Antibody swaps along the N-terminal edge of TusA

An isoleucine in a loop near the N-terminus of TusA, a bacterial sulfurtransferase, was the most distinctive residue of this site: both chains of the starting antibody Fv gathered around it. The structures and binding effects below all came from computer prediction, so they are plausible estimates and not measurements.

Target sequence: MTTSILDISINHHLDTQGLICPEPVMMLHRTVRKADGGDIIEILATDPATTRDIPNFCRHLGHTLVHQETLNDAPTYRYLVKKKSA

Starting design: VH: QVQLVESGGGVVRPGRSLRLSCAASGFTVSDYIMNWVRQAPGKGLEWVAYIKEKTGKQYYRDSVKGRFTISRDDSKNTLYLQMNSLRTEDTAVYYCARLGIKLDKKKTKLDVNNVWGLGTTVTVSS VL: DIVMTQSPLSLSVTPGEPASISCRSSQSVLDKSRLSALDWYLQKPGHSPQLLIYLGSNRFSGVPDRFSGSGSGTEYTLKISRVEAEDVGVYYCMQIVQVPLTFGQGTKLEIK

Here is the predicted structure of the unmutated complex.
Amino acid sequence: MTTSILDISINHHLDTQGLICPEPVMMLHRTVRKADGGDIIEILATDPATTRDIPNFCRHLGHTLVHQETLNDAPTYRYLVKKKSA
Amino acid sequence: QVQLVESGGGVVRPGRSLRLSCAASGFTVSDYIMNWVRQAPGKGLEWVAYIKEKTGKQYYRDSVKGRFTISRDDSKNTLYLQMNSLRTEDTAVYYCARLGIKLDKKKTKLDVNNVWGLGTTVTVSS
Amino acid sequence: DIVMTQSPLSLSVTPGEPASISCRSSQSVLDKSRLSALDWYLQKPGHSPQLLIYLGSNRFSGVPDRFSGSGSGTEYTLKISRVEAEDVGVYYCMQIVQVPLTFGQGTKLEIK
Repeated sequence: MTTSILDISINHHLDTQGLICPEPVMMLHRTVRKADGGDIIEILATDPATTRDIPNFCRHLGHTLVHQETLNDAPTYRYLVKKKSA
Repeated sequence: QVQLVESGGGVVRPGRSLRLSCAASGFTVSDYIMNWVRQAPGKGLEWVAYIKEKTGKQYYRDSVKGRFTISRDDSKNTLYLQMNSLRTEDTAVYYCARLGIKLDKKKTKLDVNNVWGLGTTVTVSS
Repeated sequence: DIVMTQSPLSLSVTPGEPASISCRSSQSVLDKSRLSALDWYLQKPGHSPQLLIYLGSNRFSGVPDRFSGSGSGTEYTLKISRVEAEDVGVYYCMQIVQVPLTFGQGTKLEIK
């Protein structure tokens, strides 16, 4: 039982660091196909094209981009995507 | 539209009690973590307590444990803060707040709900 | 308890100029899912606080894009790319990773 005011659990972890377009989005497609509706998928990426491509993926397919951030290392981009439930 | 309205503030002497109320509209209080946050005159924000959705489990900052009780009345959709054994250090504006980030159980949307009331002033002085 | 330390505590900024506020936590504010449980608020004079940034970097609904948040773990920064007169007030970071929830001391932003 969590006492945190933040209640988000990640169901799938997708590491696409070092890969470039179109590989990260292709891998995300496959992961989404295998996920259950409502599942949260974490994506790590280093290709800056993902900052456009992953939000567009969510918008076009009706998934929710829950979170997006740039980590300070290489840079690494981090996304949380929630698969639509319908 | 989502709204929180606090009431019950006033001027009291040390050692006395007050009960603050927070009437909620546009959402069901028991579905959310509900908070009290206070601000002493000229000072920063200080979290006081929250009550957990559904279960109603209560959490408090140490300086108010045993003196303050957070509660809710689901039939009135209202959050309360019972403040006993008041001290001058409890003088503040008290805000009711819906703070939290959660996922709707049957829907896909992330629920970033951040709603504050306007505050009610509590003054504890001799 | 997690202590949140803001710097600077006061800022005087010419309109149109950038501003930057840092927030350091005494221990990590990453939650179990490695999300930054760190929010930024603005309290305008005479008003209740309003959320600007949640989970370290996400702008809340209606917040102008001149506000941005960054950082990870224990070091977080709020930036305003071009300060406007309506940005006056006190800025707070708040951690939501554990009880008690704690705020930074506040940073007062004034127009020069």

Numbering runs sequentially along each chain, not by an antibody scheme. Binder residues are marked VH or VL, and unmarked residues belong to TusA.

That isoleucine, Ile5, lay against VH Ile33, VL Ile96 and VL Leu101. Beyond it, Leu6, Asp7 and Ile8 formed a short strand, with further contacts around His67, Arg78 and Lys82. Each variant was made from the incumbent, the best design up to that point, and compared with it.

1. VL Arg34Gln replaced a CDR-L1 arginine that formed a salt bridge with Glu42 and sat near the like-charged Arg78, to which its backbone was hydrogen bonded. The predicted binding outlook was neutral, and the starting design remained the incumbent. Glutamine kept only the backbone bond. Losing an attraction and a repulsion together may have left the balance unchanged.

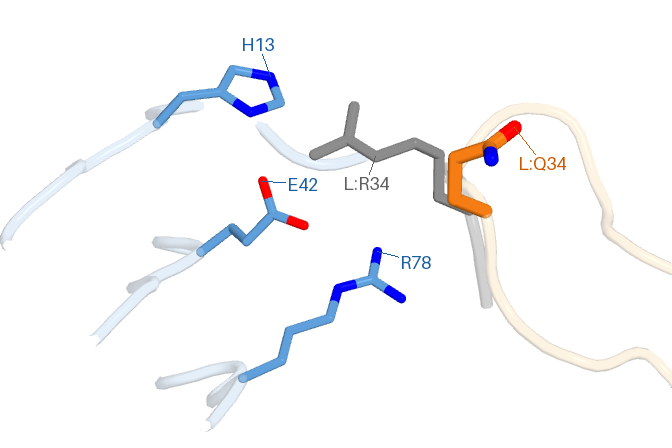
VL Arg34Gln beside His13, Glu42 and Arg78, with the old side chain gray, the new one orange and target residues blue. Only one of the repeated predictions is pictured each time, with dashes for its possible hydrogen bonds; the text counts only contacts that most of the models share.

2. VL Ser33Pro removed a CDR-L1 serine that hydrogen bonded to the Ile8 backbone, touched Ile10 and bonded to Arg78 through its own backbone. When it was tried, binding dropped, per the model. The variant could not be placed reliably on the target. Proline cannot donate a hydrogen bond and restricts the backbone, either of which could have unsettled the loop.

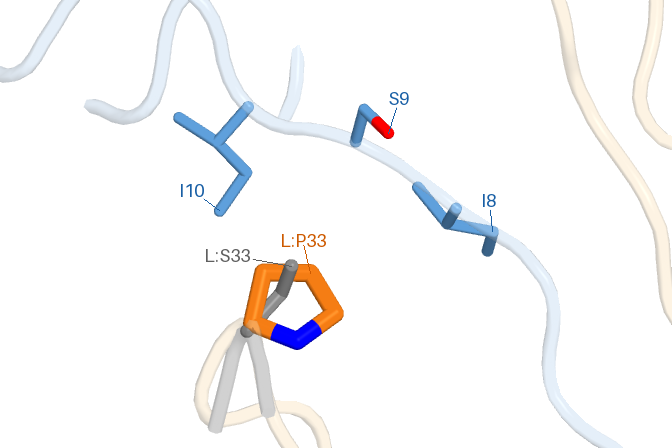
VL Ser33Pro with target Ile8, Ser9 and Ile10.

3. VL Lys32Leu changed the preceding residue, which only grazed Asp7, Ile8 and Ser9. Following the swap, TusA was predicted to be bound far worse than by the incumbent. Again no trustworthy pose emerged. The lysine's sparse contacts did not explain so large a loss, though its charge or its influence on loop shape may have mattered.

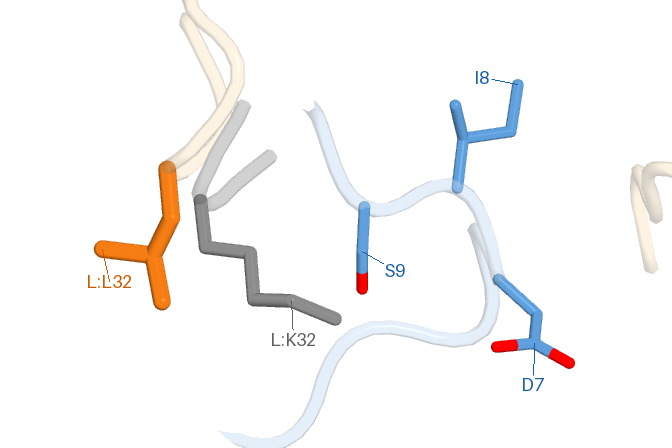
VL Lys32Leu with target Asp7, Ile8 and Ser9.

4. VL Asn58Thr altered a CDR-L2 residue that rested against His67 and hydrogen bonded to it. With this swap made, the antibody was expected to bind better, and the variant became the incumbent. Threonine kept both interactions. Elsewhere, VL Leu35 shifted from His67 to Arg78, VL Ile96 gained Leu6, and VL Ser57 lost its bond to the Gln68 backbone. The compact, branched side chain perhaps let the light chain settle more favorably.

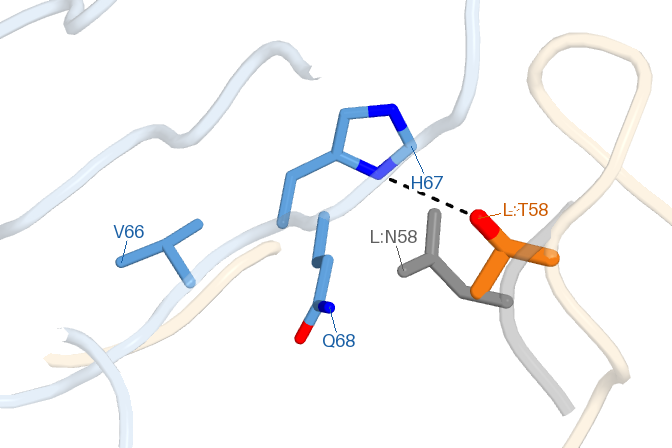
VL Asn58Thr with target Val66, His67 and Gln68.

5. VL Thr58Arg and VL Ile96Met came together, replacing that threonine at His67 and a CDR-L3 isoleucine that lay against Ile5 and Leu6. The computed binding outlook was negative. Arginine still touched His67 but made no hydrogen bond, while methionine held Ile5 and let go of Leu6. Either loss could have contributed, and the pairing did not separate them.

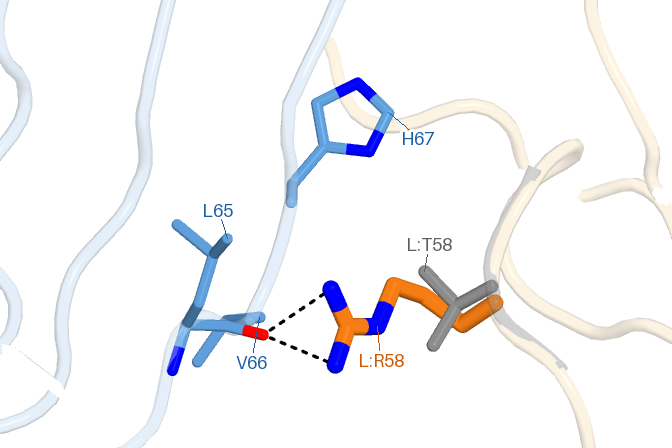
VL Thr58Arg with target Leu65, Val66 and His67, the old binder overlaid on the new pose.

6. VH Thr108Ala trimmed a CDR-H3 threonine that, in the incumbent, only brushed Thr64 and Lys82. Once it was tried, modelled binding fell. Alanine made similarly faint contact, but the backbone of VH Lys105 lost its hydrogen bond to Lys82, while VH Tyr50 picked up Thr3. The threonine may have helped hold the loop in shape.

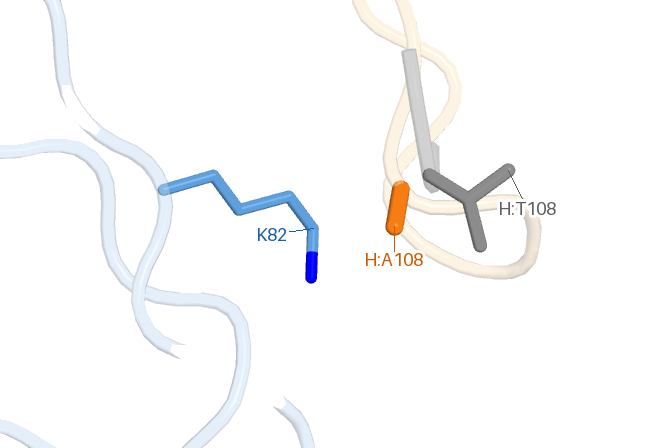
VH Thr108Ala with target Lys82.

7. VL Ile96Tyr put an aromatic ring where isoleucine met Ile5 and Leu6. After this swap, the target was predicted to be held less well than by the incumbent. Tyrosine kept both contacts and added a hydrogen bond from its backbone to Ser4, so the contacts alone did not account for the decline. A smaller, branched side chain possibly fitted these two aliphatic residues better.

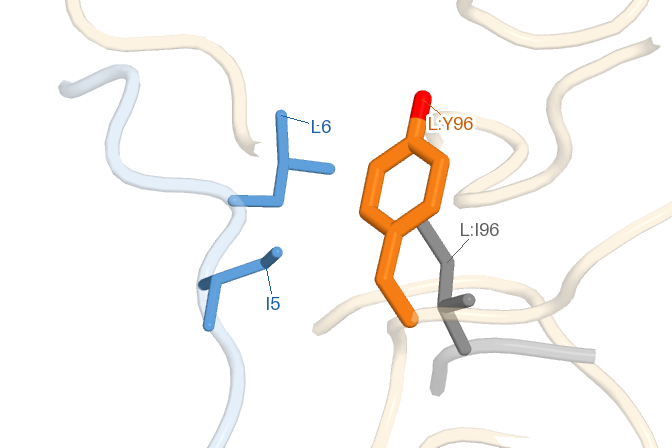
VL Ile96Tyr with target Ile5 and Leu6.

8. VH Lys107Glu and VL Leu35Phe were made as a pair. The CDR-H3 lysine had bonded to Lys82 through its backbone, and the CDR-L1 leucine had nestled against Ile8, Arg78 and Leu80. With both in place, the antibody was expected to bind better, and both were carried forward. Glutamate kept the backbone bond, while phenylalanine kept the leucine's partners and added Ile10; VL Leu55 lost touch with His67. Broader hydrophobic coverage and a friendlier charge near Lys82 were both plausible causes, but neither swap was tested alone.

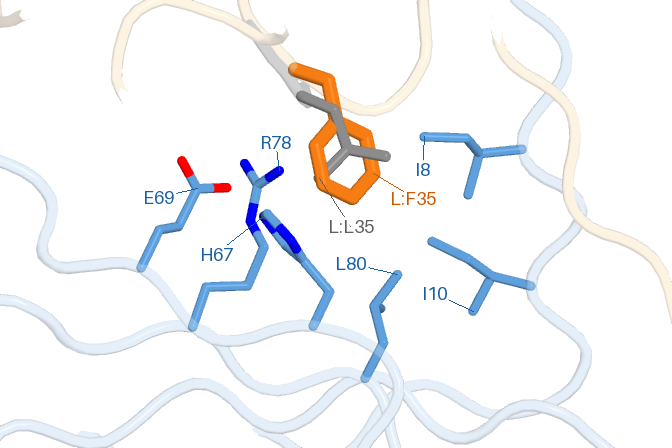
VL Leu35Phe with target Ile8, Ile10, His67, Glu69, Arg78 and Leu80.

9. VH Lys105Arg exchanged a CDR-H3 lysine that lay along Gly38 and Asp39, formed a salt bridge with Asp39 and bonded through its backbone to Lys82. The modelled binding outlook was neutral, so the incumbent stayed. Arginine preserved both polar interactions but lost the close packing. The polar links were apparently enough in this setting.

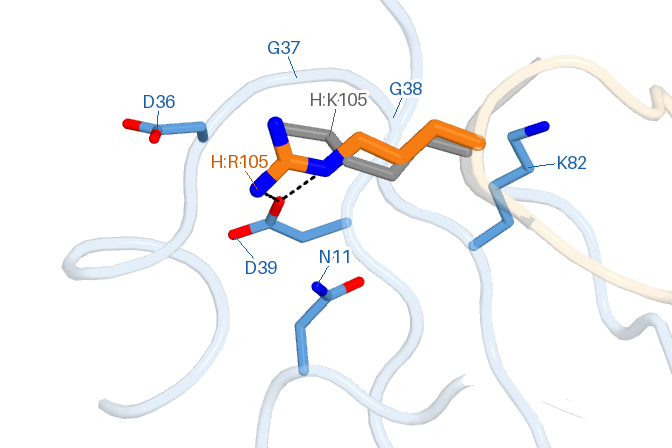
VH Lys105Arg with target residues including Gly38, Asp39 and Lys82.

10. VH Gly100Tyr added a large side chain to CDR-H3, where glycine scarcely reached Ile5. When it was tried, binding dropped sharply, per the model. Tyrosine pressed against Ile5, but neighboring VH Ile101 lost its contact with Ile8. The ring may have displaced the stretch of loop that ran alongside the target strand.

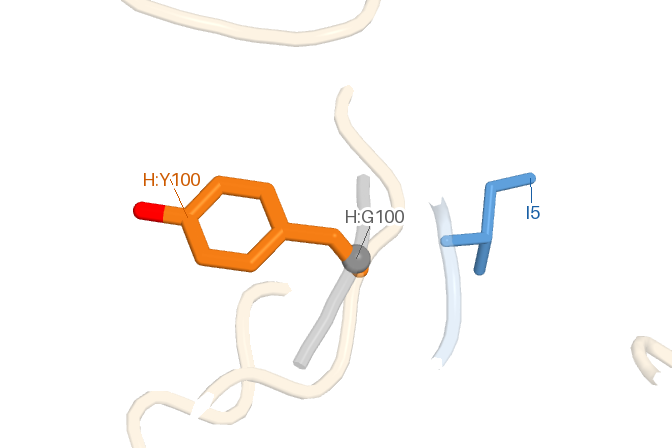
VH Gly100Tyr with target Ile5.

11. VL Ser33Asn replaced a serine that by now only skimmed Ile8, Ile10, Glu42 and Arg78. Following the swap, TusA was predicted to be bound better, and this variant took over as incumbent. Asparagine hydrogen bonded to the Ile8 backbone and sat against Ile10, as serine had in the starting design. Its longer reach probably suited the loop's current position.

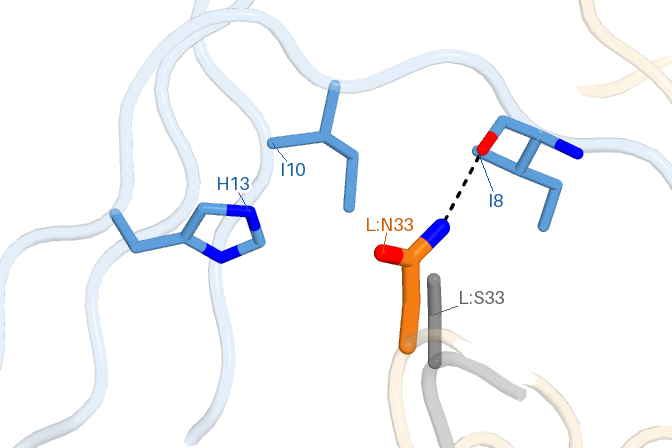
VL Ser33Asn with target Ile8, Ile10 and His13.

12. VL Ala37Phe enlarged a CDR-L1 residue in marginal contact with Leu6. With this swap made, the antibody was expected to bind far worse. The ring reached Leu6 and VH Tyr59 gained Thr3, but VL Asp31 lost Leu6, VL Phe35 lost a contact with Glu69, and the backbone bond between VH Ile101 and Ile5 disappeared. Losses on both chains suggested that the extra bulk had wedged the partners out of alignment.

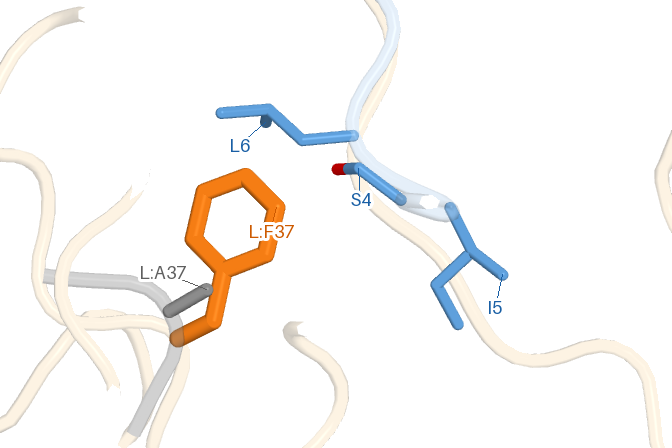
VL Ala37Phe with target Ser4, Ile5 and Leu6.

13. VH Leu110Lys placed a charge where a CDR-H3 leucine leaned on Ile8 and His67. The predicted binding outlook was negative. Lysine found no stable partner on the target, VL Asn33 lost Ile10, and VL Phe35 lost Glu69. New salt bridges joined VH Lys105 to Asp36 and VH Asp111 to Lys82, but they seemingly could not make up for the missing hydrophobic contact.

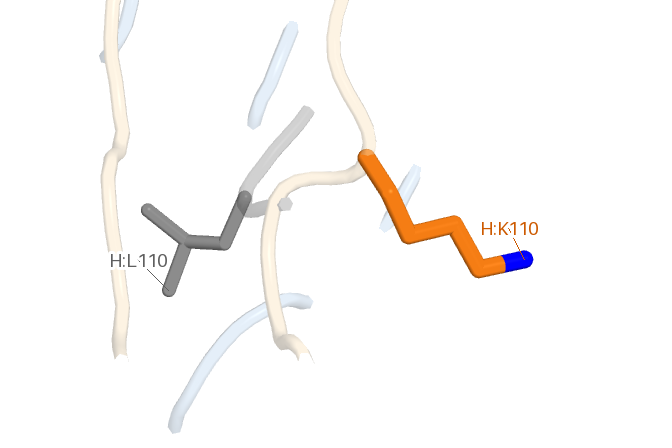
VH Leu110Lys, the old binder overlaid on the new pose, with no target residue near enough to draw.

14. VH Gly100Trp put the largest side chain in place of the glycine at the fringe of Ile5. Once it was tried, modelled binding held steady, and the incumbent was retained. Tryptophan contacted Ile5 and hydrogen bonded to Asp7, while VH Tyr50 and VH Tyr59 engaged Thr3 and VL Ala37 met Leu6. These additions, including an Asp7 bond that tyrosine had not made, may have offset the cost of its bulk.

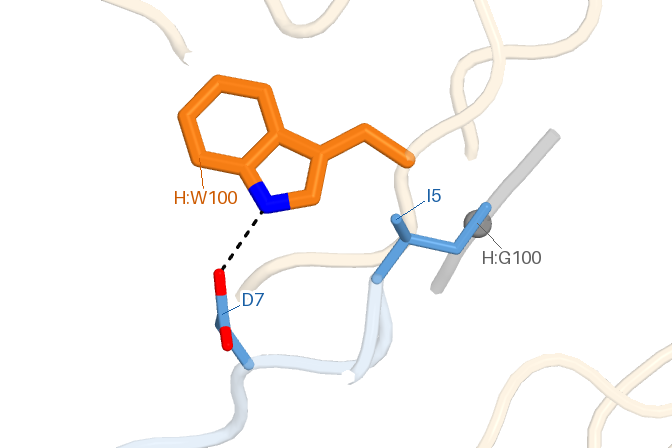
VH Gly100Trp with target Ile5 and Asp7.

15. VH Lys52Arg lengthened a CDR-H2 residue that had only a glancing contact with Ser4. After the swap, the target was predicted to be bound better, making this the new incumbent. Arginine hydrogen bonded to the Ser4 backbone and formed a salt bridge with Asp7. VH Tyr50 and VH Tyr59 engaged Thr3, although VL Phe35 lost Ile10 and VH Glu53 came close to the like-charged Asp7. The broad guanidinium group probably helped by holding two partners at once.

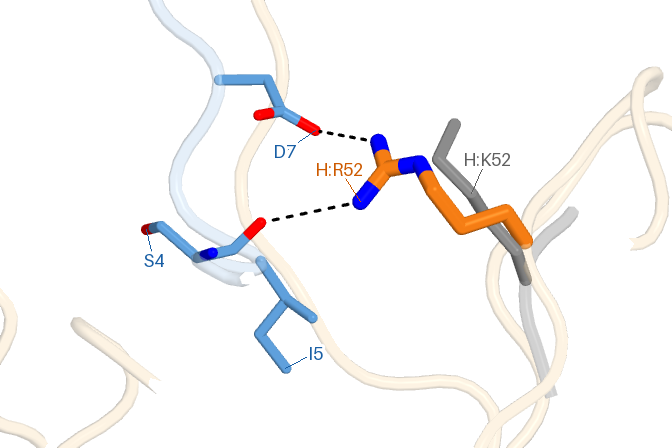
VH Lys52Arg with target Ser4, Ile5 and Asp7.

16. VH Lys105Arg came up again, with the lysine still lying along Gly38, paired with Asp39 and bonded through its backbone to Lys82. With the swap made in this background, the antibody was expected to bind worse. Arginine kept only the salt bridge, and VL Phe35 lost Glu69. This time the Lys82 bond went along with the packing, which may explain the difference from variant 9.

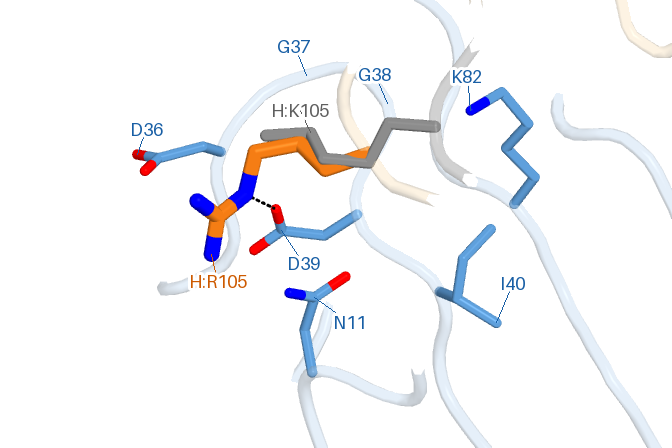
VH Lys105Arg with target residues including Gly38, Asp39, Ile40 and Lys82.

17. VH Gly100Phe brought another ring to the glycine that lightly brushed Ile5. The computed binding outlook was strongly negative. Phenylalanine touched Ile5, but VH Ile101 lost its backbone bond to that residue, VH Tyr50 and VH Tyr59 released Thr3, and VH Asp104 moved near the like-charged Asp7. Like tyrosine, it seemed to disturb the loop without tryptophan's compensating hydrogen bond.

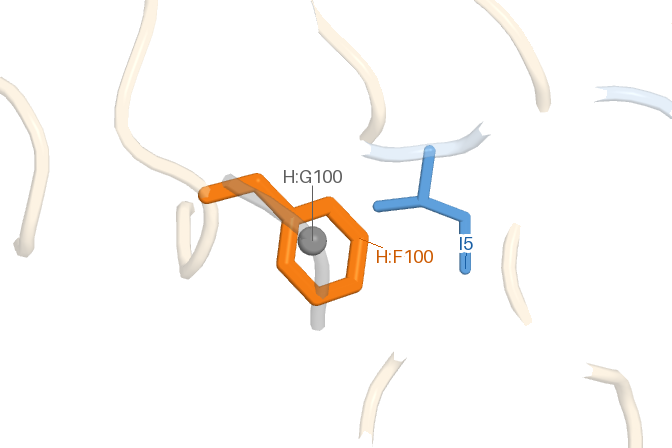
VH Gly100Phe with target Ile5.

18. VL Gln98Arg added a charge to CDR-L3, where glutamine hardly met Thr3 and Ser4. When it was tried, binding stayed about level, per the model, and the incumbent stood. Arginine remained just as loosely engaged, presumably because this peripheral position offered it no acidic partner.

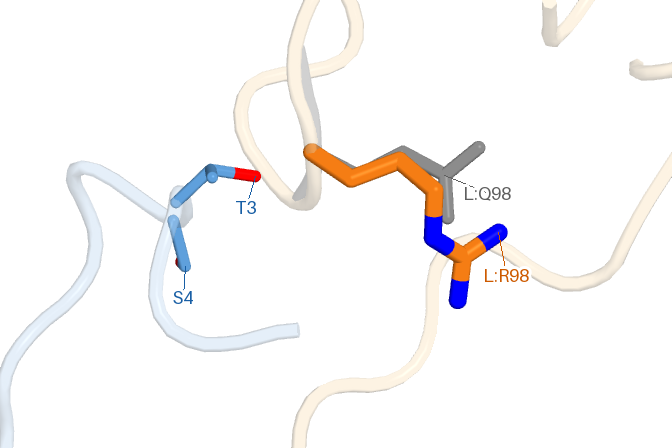
VL Gln98Arg with target Thr3 and Ser4.

The best design overall was variant 15, which carried VH Lys52Arg, VH Lys107Glu, VL Ser33Asn, VL Leu35Phe and VL Asn58Thr. It was predicted to bind far better than the starting design, and its interface was modelled with confidence.

Final design: VH: QVQLVESGGGVVRPGRSLRLSCAASGFTVSDYIMNWVRQAPGKGLEWVAYIREKTGKQYYRDSVKGRFTISRDDSKNTLYLQMNSLRTEDTAVYYCARLGIKLDKKETKLDVNNVWGLGTTVTVSS VL: DIVMTQSPLSLSVTPGEPASISCRSSQSVLDKNRFSALDWYLQKPGHSPQLLIYLGSTRFSGVPDRFSGSGSGTEYTLKISRVEAEDVGVYYCMQIVQVPLTFGQGTKLEIK

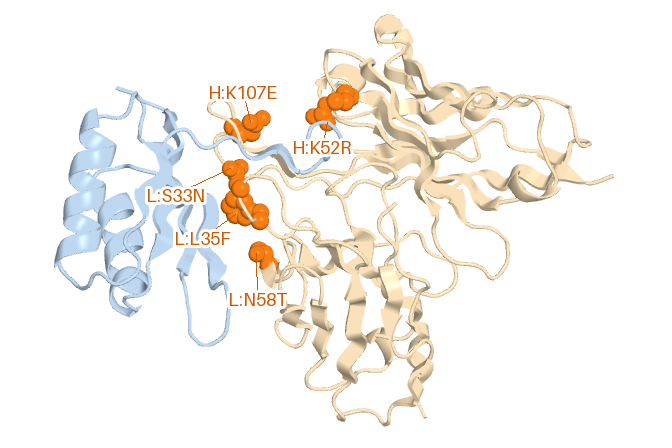
The whole final complex, with TusA pale blue, the binder pale orange and side chains that differ from the start as orange spheres.

Taken together, the predictions favored a binder that followed TusA's N-terminal segment closely. VH Ile101 and VH Leu103 paired backbone to backbone with Ile5, Asp7 and Ser9, while VH Ile33, VH Tyr50, VL Ile96 and VL Leu101 surrounded the Ile5 side chain. Ile8 was best served by hydrophobic neighbors: leucine at VH 110 and phenylalanine at VL 35, the latter tested only alongside glutamate at VH 107.

Around that core, the predictions preferred polar side chains of suitable reach: arginine at VH 52 for Ser4 and Asp7, asparagine at VL 33 for the Ile8 backbone, threonine at VL 58 against His67, and lysine at VH 105 for Asp39. They also favored keeping VL Lys32 and VH Thr108, despite their faint contacts.

The predictions argued against proline at VL 33, lysine at VH 110, and added aromatic bulk beside Ile5 and Leu6. Rings at VL 37, VL 96 and VH 100 all reached the target, yet only tryptophan at VH 100 broke even. Smaller residues there appeared to leave room for the close fit on which the rest of the interface depended.